Target, the Rap1a immunity protein domain-containing protein from an unclassified Marinobacterium: MRFTTSLRSILPILATLSIFVTPSASAEKTNYTFISGQEVFDALSQESWIVQGYLLGVTDALKHNEDPTLCFEIPLQPDADRVMQSAFLDYWASEEIPNSGVEAITTMMLSKFPCTSKVENN

Starting minibinder: MTMKENLKIFLKDFAADLKNLEERVKTEGLDDETIKRKASFIIGYNGAKFEFAIEQYFREKAAQ

In silico complex, binder last:
């Protein structure tokens, strides 16, 4: 039995492809993204504890934003994080998910948990 | 606030949350699954808040 043919033929095929690094095209002016919207969806579907924390951390940070157009209410109940997780999954189940996880969470919170309307003129 | 100061605040807050969890492990005898769950939540929560600190820093720089 002779192994002379297969070993010598295979090894030289190693690459010449990896010299070229082209990250520059993808680095342009997209929103800063820590986790994609699809990654948030997939992780919450699998009950990821890290992403459950992320969901709450994003909503806390948004709540302290001074932008009056970002008005939503975090549910006032012991299982608020689970309610928001279910709402996220329901909202995006049949929609095109934004590329940004922060945008996906923001859009869902504004739609599913809007502030109680303030009637400025009675 | 500089990015250096933002990093210091993040490290302080993250370490404080983890230190608090460590004290609870010592005093309450938490099991491994509970420790994993709480630590994982702390990582995600503080990661999100640091992400917002980074975004706010660059937004303020662009406005100058």
């Amino acid at each position: 039995m002779r192994f002379t043919t297969s070993l010598r033929s295979i090894l030289p095929i190693l690459a010449t492809l990896s010299i070229f690094v082209t990250p520059s095209a993808s680095a342009e002016k997209t929103n800063y993204t820590f986790i994609s919207g699809q990654e948030v969806f997939d992780a919450l579907s699998q009950e990821s504890w890290i992403v459950q924390g992320y969901l709450l951390g994003v909503t806390d940070a948004l709540k302290h934003n001074e932008d009056p157009t970002l008005c939503f209410e975090i549910p006032l109940q012991p299982d608020a994080d689970r309610v928001m997780q279910s709402a996220f999954l329901d909202y995006w189940a049949s929609e095109e998910i934004p590329n940004s996880g922060v945008e996906a969470i923001t859009t869902m919170m504004l739609s599913k948990f809007p502030c109680t309307s303030k009637v400025e003129n009675n | 606030m500089t990015m250096k100061e933002n990093l210091k605040i993040f490290l302080k807050d993250f370490a404080a949350d983890l230190k608090n969890l460590e004290e609870r492990v010592k005093t309450e005898g938490l099991d491994d699954e509970t420790i994993k769950r709480k630590a994982s939540f702390i990582i995600g929560y503080n990661g999100a808040k640091f992400e917002f600190a980074i975004e706010q820093y660059f937004r303020e720089k662009a406005a100058q």

Every structure here is modelled, and every statement about binding is a prediction from the modelled interface, not a measurement.

## Step 1: G44N and Y45W

Both mutations are in the binder's second helix. G44 grazes target I50, G53 and Y54, while Y45 lies across target G53, L56, G57 and D60 and hydrogen bonds to D60.

All told, the variant is predicted to bind far more weakly, and the starting design remains the parent. No reliable bound structure emerges. Both side chains grow, so crowding is plausible, and tryptophan also lacks the tyrosine hydroxyl. Neither mutation can be blamed individually.

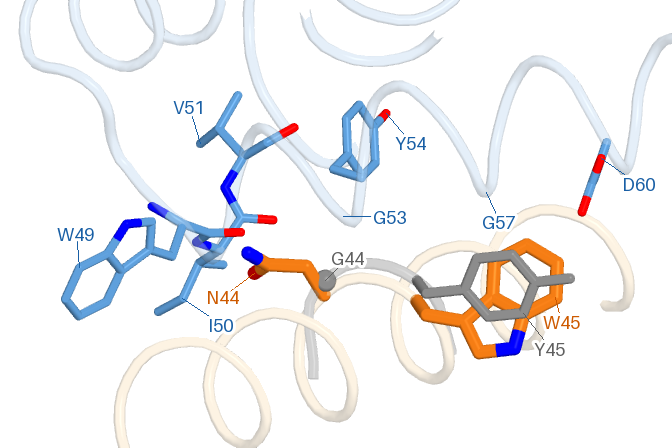
G44N and Y45W, overlaid on the parent's pose near target I50, G53, Y54 and D60, with old side chains gray, new ones orange and target residues blue. Only one of the repeated predictions is pictured each time, with dashes for its possible hydrogen bonds; the text counts only contacts that most of the models share.

## Step 2: E33Q and E51D

Binder E33 rests against target W49. Binder E51 contacts target F34 and Y54, hydrogen bonding to the F34 backbone and to Y54.

The variant's predicted grip neither tightens nor loosens appreciably, and the parent stays. Q33 still meets W49, which suggests that this contact needs no charge. The shorter D51 loses the hydrogen bonds and only brushes target Y32, F34, Y54 and V102, while binder F52 trades target V58 for N65. The contacts do not explain why the lost bonds cost so little.

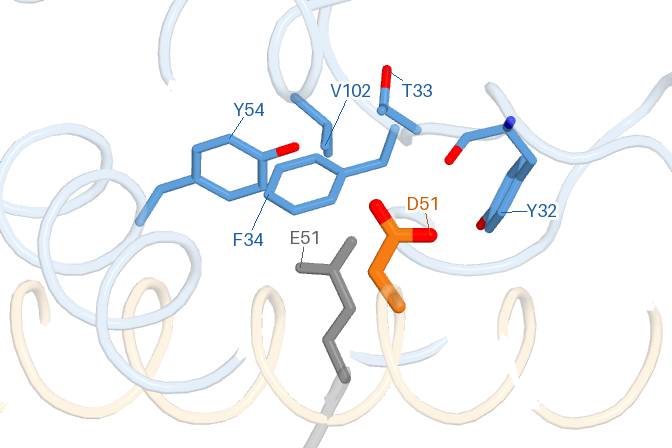
E51D beside target Y32, F34, Y54 and V102.

## Step 3: F41S

Binder F41, also in the second helix, covers target Q52, G53 and L56.

With F41S, binding drops sharply, per the model, and the mutation is discarded. The variant cannot be placed on the target with confidence. A glycine in a helix, such as target G53, leaves a shallow spot that a ring can cover, and a small polar serine probably leaves both that spot and L56 exposed.

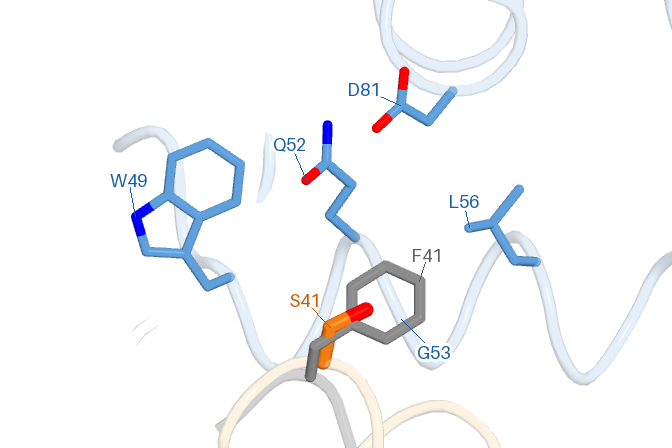
F41S with target Q52, G53 and L56.

## Step 4: E51D and F58Q

Binder E51 is hydrogen bonded to target Y54 and the F34 backbone. Binder F58, farther along the same helix, has no consistent contact with the target.

The computed binding call for the pair is a gain, and this variant becomes the parent. D51 sits against target Y32 and F34 without the glutamate's hydrogen bonds, and Q58 lightly touches target N31 and Y32. A polar side chain may suit this edge better than an unused aromatic ring. Since E51D brought no gain alongside E33Q, F58Q is the likelier contributor, though it is not tested alone.

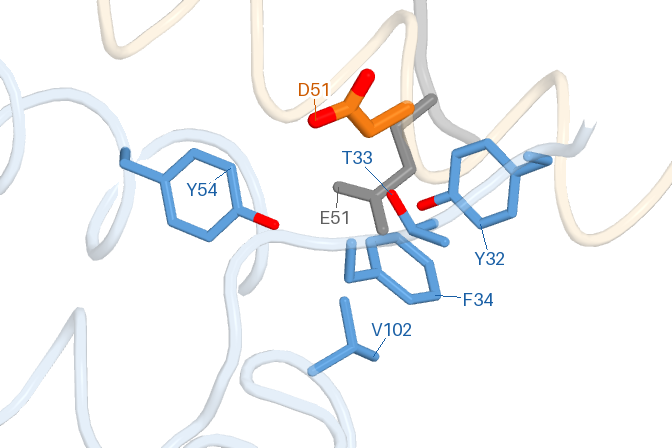
E51D among target Y32, T33, F34 and Y54.

## Step 5: E33M and G44Y

Binder E33 leans on target W49, and binder G44 just reaches target I50, G53 and Y54.

Overall, the variant is expected to bind much more weakly, so neither mutation is kept. The model finds no dependable binding arrangement. A tyrosine may not fit where glycine lets the helices approach closely, but a contribution from E33M cannot be excluded.

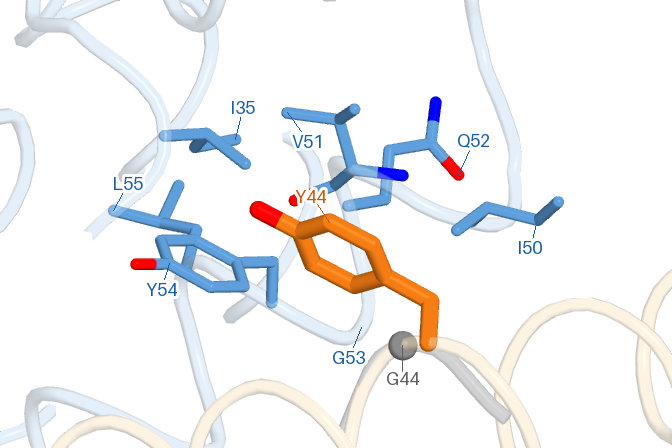
G44Y, overlaid on the parent's pose near target I50, G53 and Y54.

## Step 6: E33V and G44H

The same binder positions change again: E33 beside target W49, and G44 facing target I50, G53 and Y54.

The modelled grip loosens greatly, and the parent is unchanged. Once more, the placement of the binder is uncertain. Every variant so far with a larger residue at 44 has behaved this way, which points to a lack of room, although each also carries a second mutation.

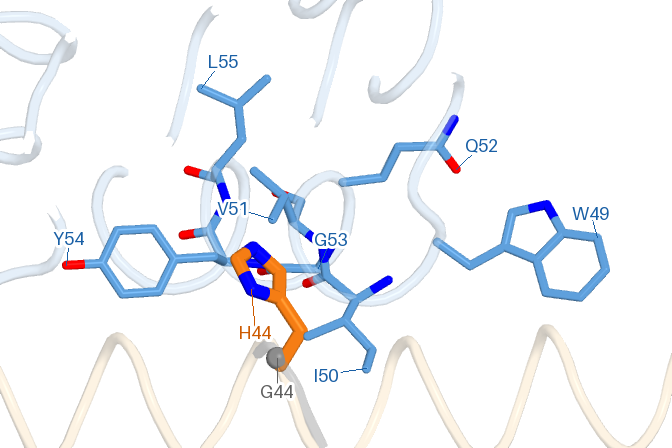
G44H, overlaid on the parent's pose near target I50, G53 and Y54.

## Step 7: G44S

This time binder G44, with its faint contacts to target I50, G53 and Y54, is mutated alone.

Binding falls steeply with G44S, according to the model, and glycine stays. S44 presses against those same residues and hydrogen bonds to the I50 backbone, but the binder shifts and its F41 loses target Q52. Even a small side chain seems to push the helices out of their preferred fit, consistent with the larger substitutions. A new hydrogen bond need not pay for that disturbance.

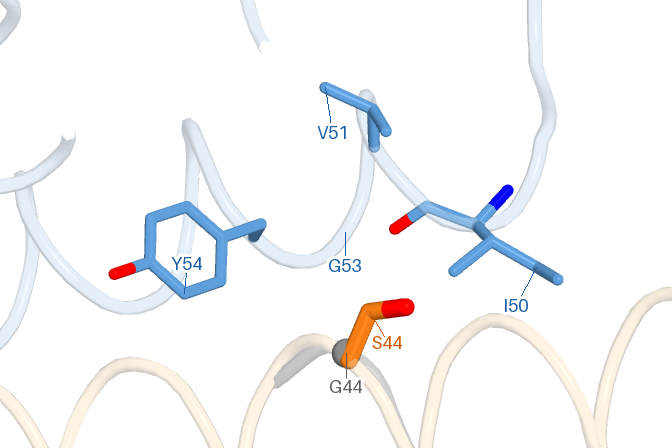
G44S with target I50, G53 and Y54, the parent superposed on the new pose.

## Step 8: Y45R

Binder Y45 spans target G53, L56, G57 and D60. It hydrogen bonds to D60 and has a backbone-to-backbone hydrogen bond with G53.

The predicted call for Y45R is a loss, and it is not carried forward. R45 keeps the backbone bond and the G57 contact but gives up L56 and D60, and binder K49 loses target G57. Arginine could in principle form a salt bridge with D60, yet none appears. A flat ring probably covers this glycine-rich surface better than a flexible chain.

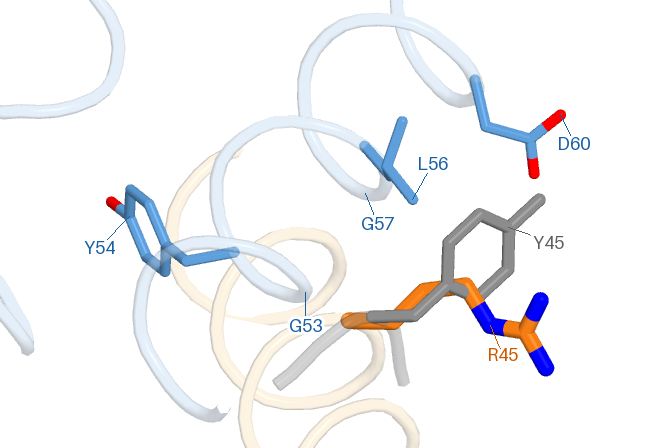
Y45R with target G53, L56, G57 and D60.

## Step 9: E55K

Binder E55 touches F34, in a target loop.

On balance, the E55K variant is predicted to bind about as well as the parent, which is retained. K55 contacts target V102 instead, and binder K49 loses target G57. Tolerance of a charge reversal suggests that position 55 has no important electrostatic role.

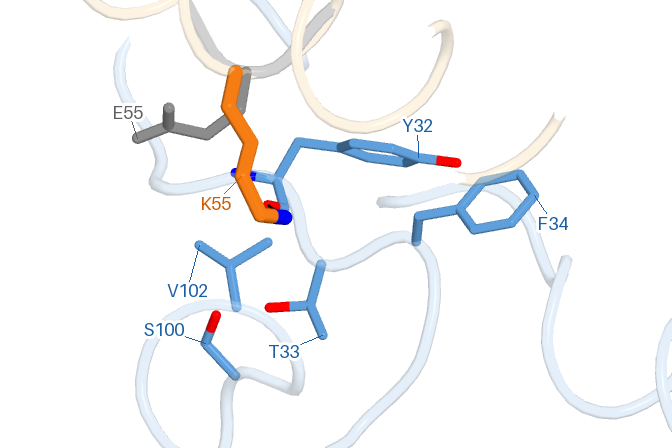
E55K near target F34, S100 and V102, the parent superposed on the new pose.

## Step 10: F52V

Binder F52 sits against a hydrophobic patch formed by target F34, A61, L62 and V102.

The grip of the F52V variant is predicted to tighten, making it the new parent. V52 keeps A61 and V102, releases F34 and L62, and picks up target V58. The compact side chain may nest into the patch more easily than the ring while keeping the contact nonpolar.

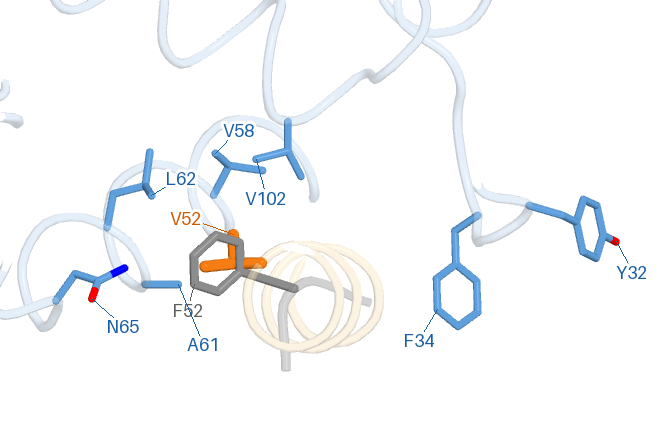
F52V among target F34, V58, A61, L62 and V102.

## Step 11: V52T

Binder V52 nestles against target V58, A61 and V102.

With V52T, modelled binding drops, so valine remains. T52 touches A61 and L62 but loses V58 and V102, and a new hydrogen bond from binder E55 to target S100 does not compensate. Threonine has nearly the shape of valine, so the likely cost is a hydroxyl in place of a methyl group within a greasy patch.

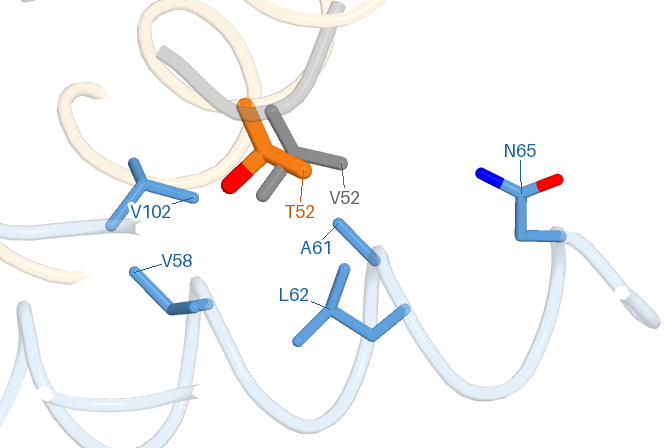
V52T with target V58, A61, L62 and V102.

## Step 12: Y45K

Binder Y45 still covers target G53, L56, G57 and D60, with its hydrogen bond to D60.

The computed call for Y45K is a large loss, and the parent stands. Like arginine, K45 retains only the G57 contact and a backbone hydrogen bond with G53. Binder E55 gains a hydrogen bond to target S100. Neither positive residue engages D60, supporting the idea that tyrosine's ring and hydroxyl matter more here than an opposite charge.

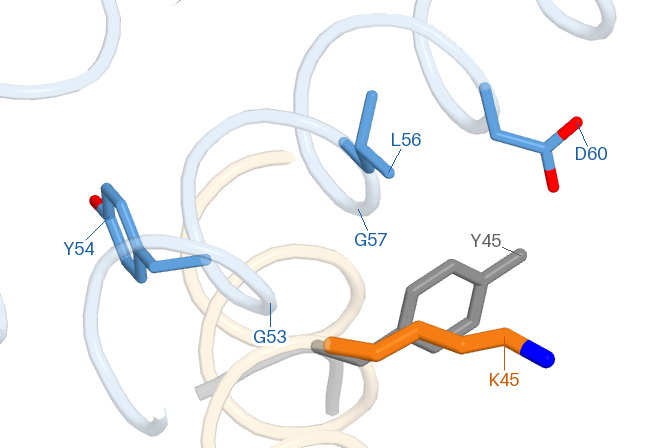
Y45K beside target G53, L56, G57 and D60.

## Step 13: A48L

Binder A48, a helical turn beyond G44, is tucked against target Y54, G57 and V58.

The A48L variant is expected to bind far more weakly and is set aside. The binder moves, and L48 touches only V58. Alanine apparently fills the available space, so leucine props the helices apart instead of adding buried surface.

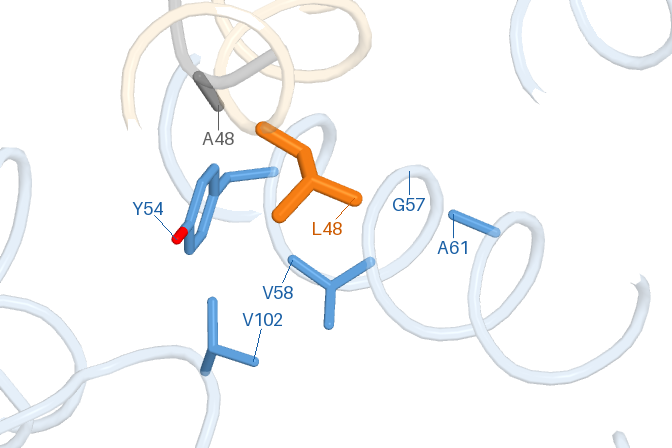
A48L near target Y54, G57 and V58, the parent superposed on the new pose.

## Step 14: D51E

This mutation restores the starting residue. In the current parent, binder D51 contacts target T33 and F34 and hydrogen bonds to target Y54.

The predicted grip tightens, and the D51E variant becomes the parent. E51 keeps those interactions, regains the hydrogen bond to the F34 backbone, and lies against target Y54 and V102. Binder I54 and Q58 also gain contact with target Y32. The extra methylene probably lets the carboxylate reach both the loop backbone and Y54. Aspartate was tolerated in the earlier pairs, but this isolated comparison favors glutamate.

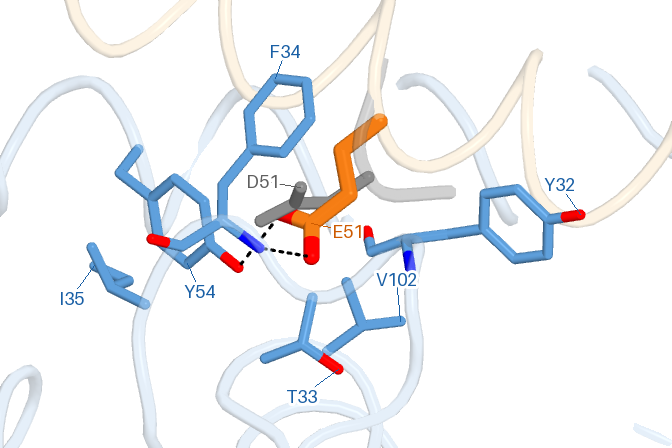
D51E with target T33, F34, Y54 and V102.

## Step 15: F50R

Binder F50 rests on the target's loop residue F34.

With F50R, binding plunges, per the model, and phenylalanine stays. The binder adopts a different pose, in which R50 touches target Y32. Losing the aromatic pairing with F34 may unseat this end of the helix, although one lost contact does not fully explain such a rearrangement.

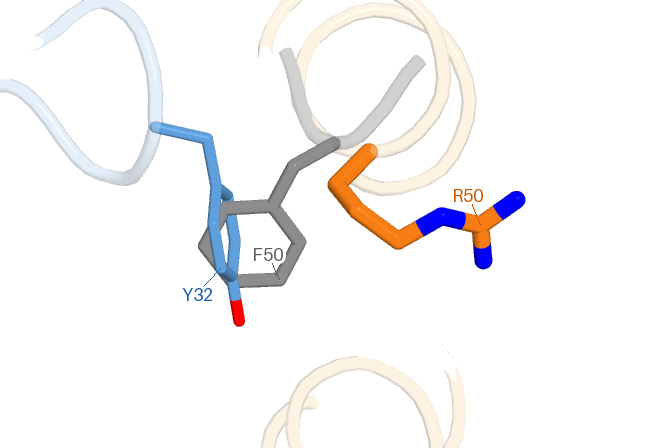
F50R beside target Y32, the parent superposed on the new pose.

## Step 16: A48W and Q58P

Binder A48 fits against target Y54, G57 and V58. Binder Q58 now lies against target Y32 and hydrogen bonds to it.

The predicted call for the pair is a heavy loss, and the parent is kept. No trustworthy complex is obtained. Tryptophan is larger than the leucine that already displaced the binder, while proline removes the glutamine's amide and tends to disrupt helices. Either could be responsible.

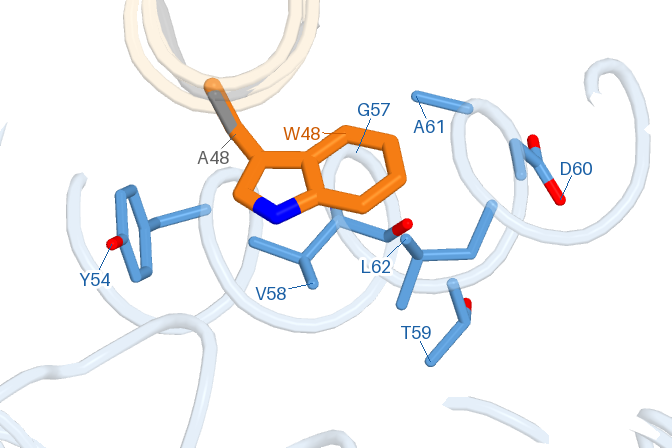
A48W, overlaid on the parent's pose near target Y54, G57 and V58.

## Final design and target preferences

The best design comes from step 14 and differs from the start by F52V and F58Q. It has a confidently modelled interface and is predicted to bind far better than the starting design.

Final sequence: MTMKENLKIFLKDFAADLKNLEERVKTEGLDDETIKRKASFIIGYNGAKFEVAIEQYQREKAAQ

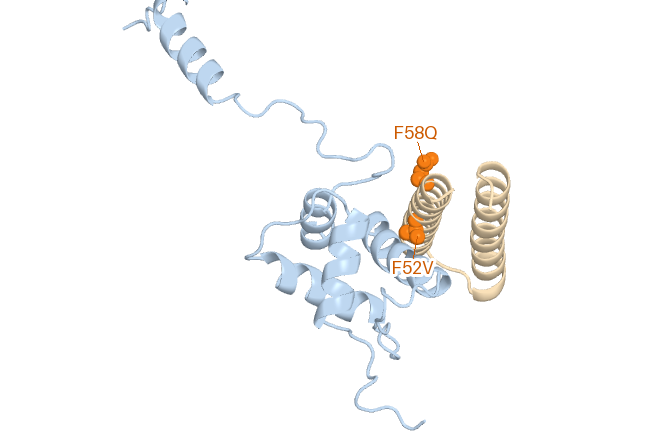
The final complex, with the target pale blue, the binder pale orange and the side chains that differ from the start as orange spheres.

The predictions favor a binder helix lying close against the target helix that carries G53 and G57. That fit calls for glycine at binder position 44 and alanine at 48, with aromatic side chains alongside: F41 over target Q52, G53 and L56, and Y45 reaching target D60.

Farther along the binder, the predictions favor F50 against target F34, a glutamate at 51 long enough to bond with target Y54 and the F34 backbone, and a compact nonpolar valine at 52 against target V58, A61 and V102. Glutamine at 58 appears to suit target Y32, though its effect is never isolated. Binder E33, K36, R37 and S40 surround target W49 but are little explored. Position 33 seems to accept glutamine, and position 55 accepts either charge.

The changes to avoid, as modelled, are added bulk at binder 44 or 48, a small polar residue at 41, a flexible positive side chain at 45 or 50, and a hydroxyl at 52.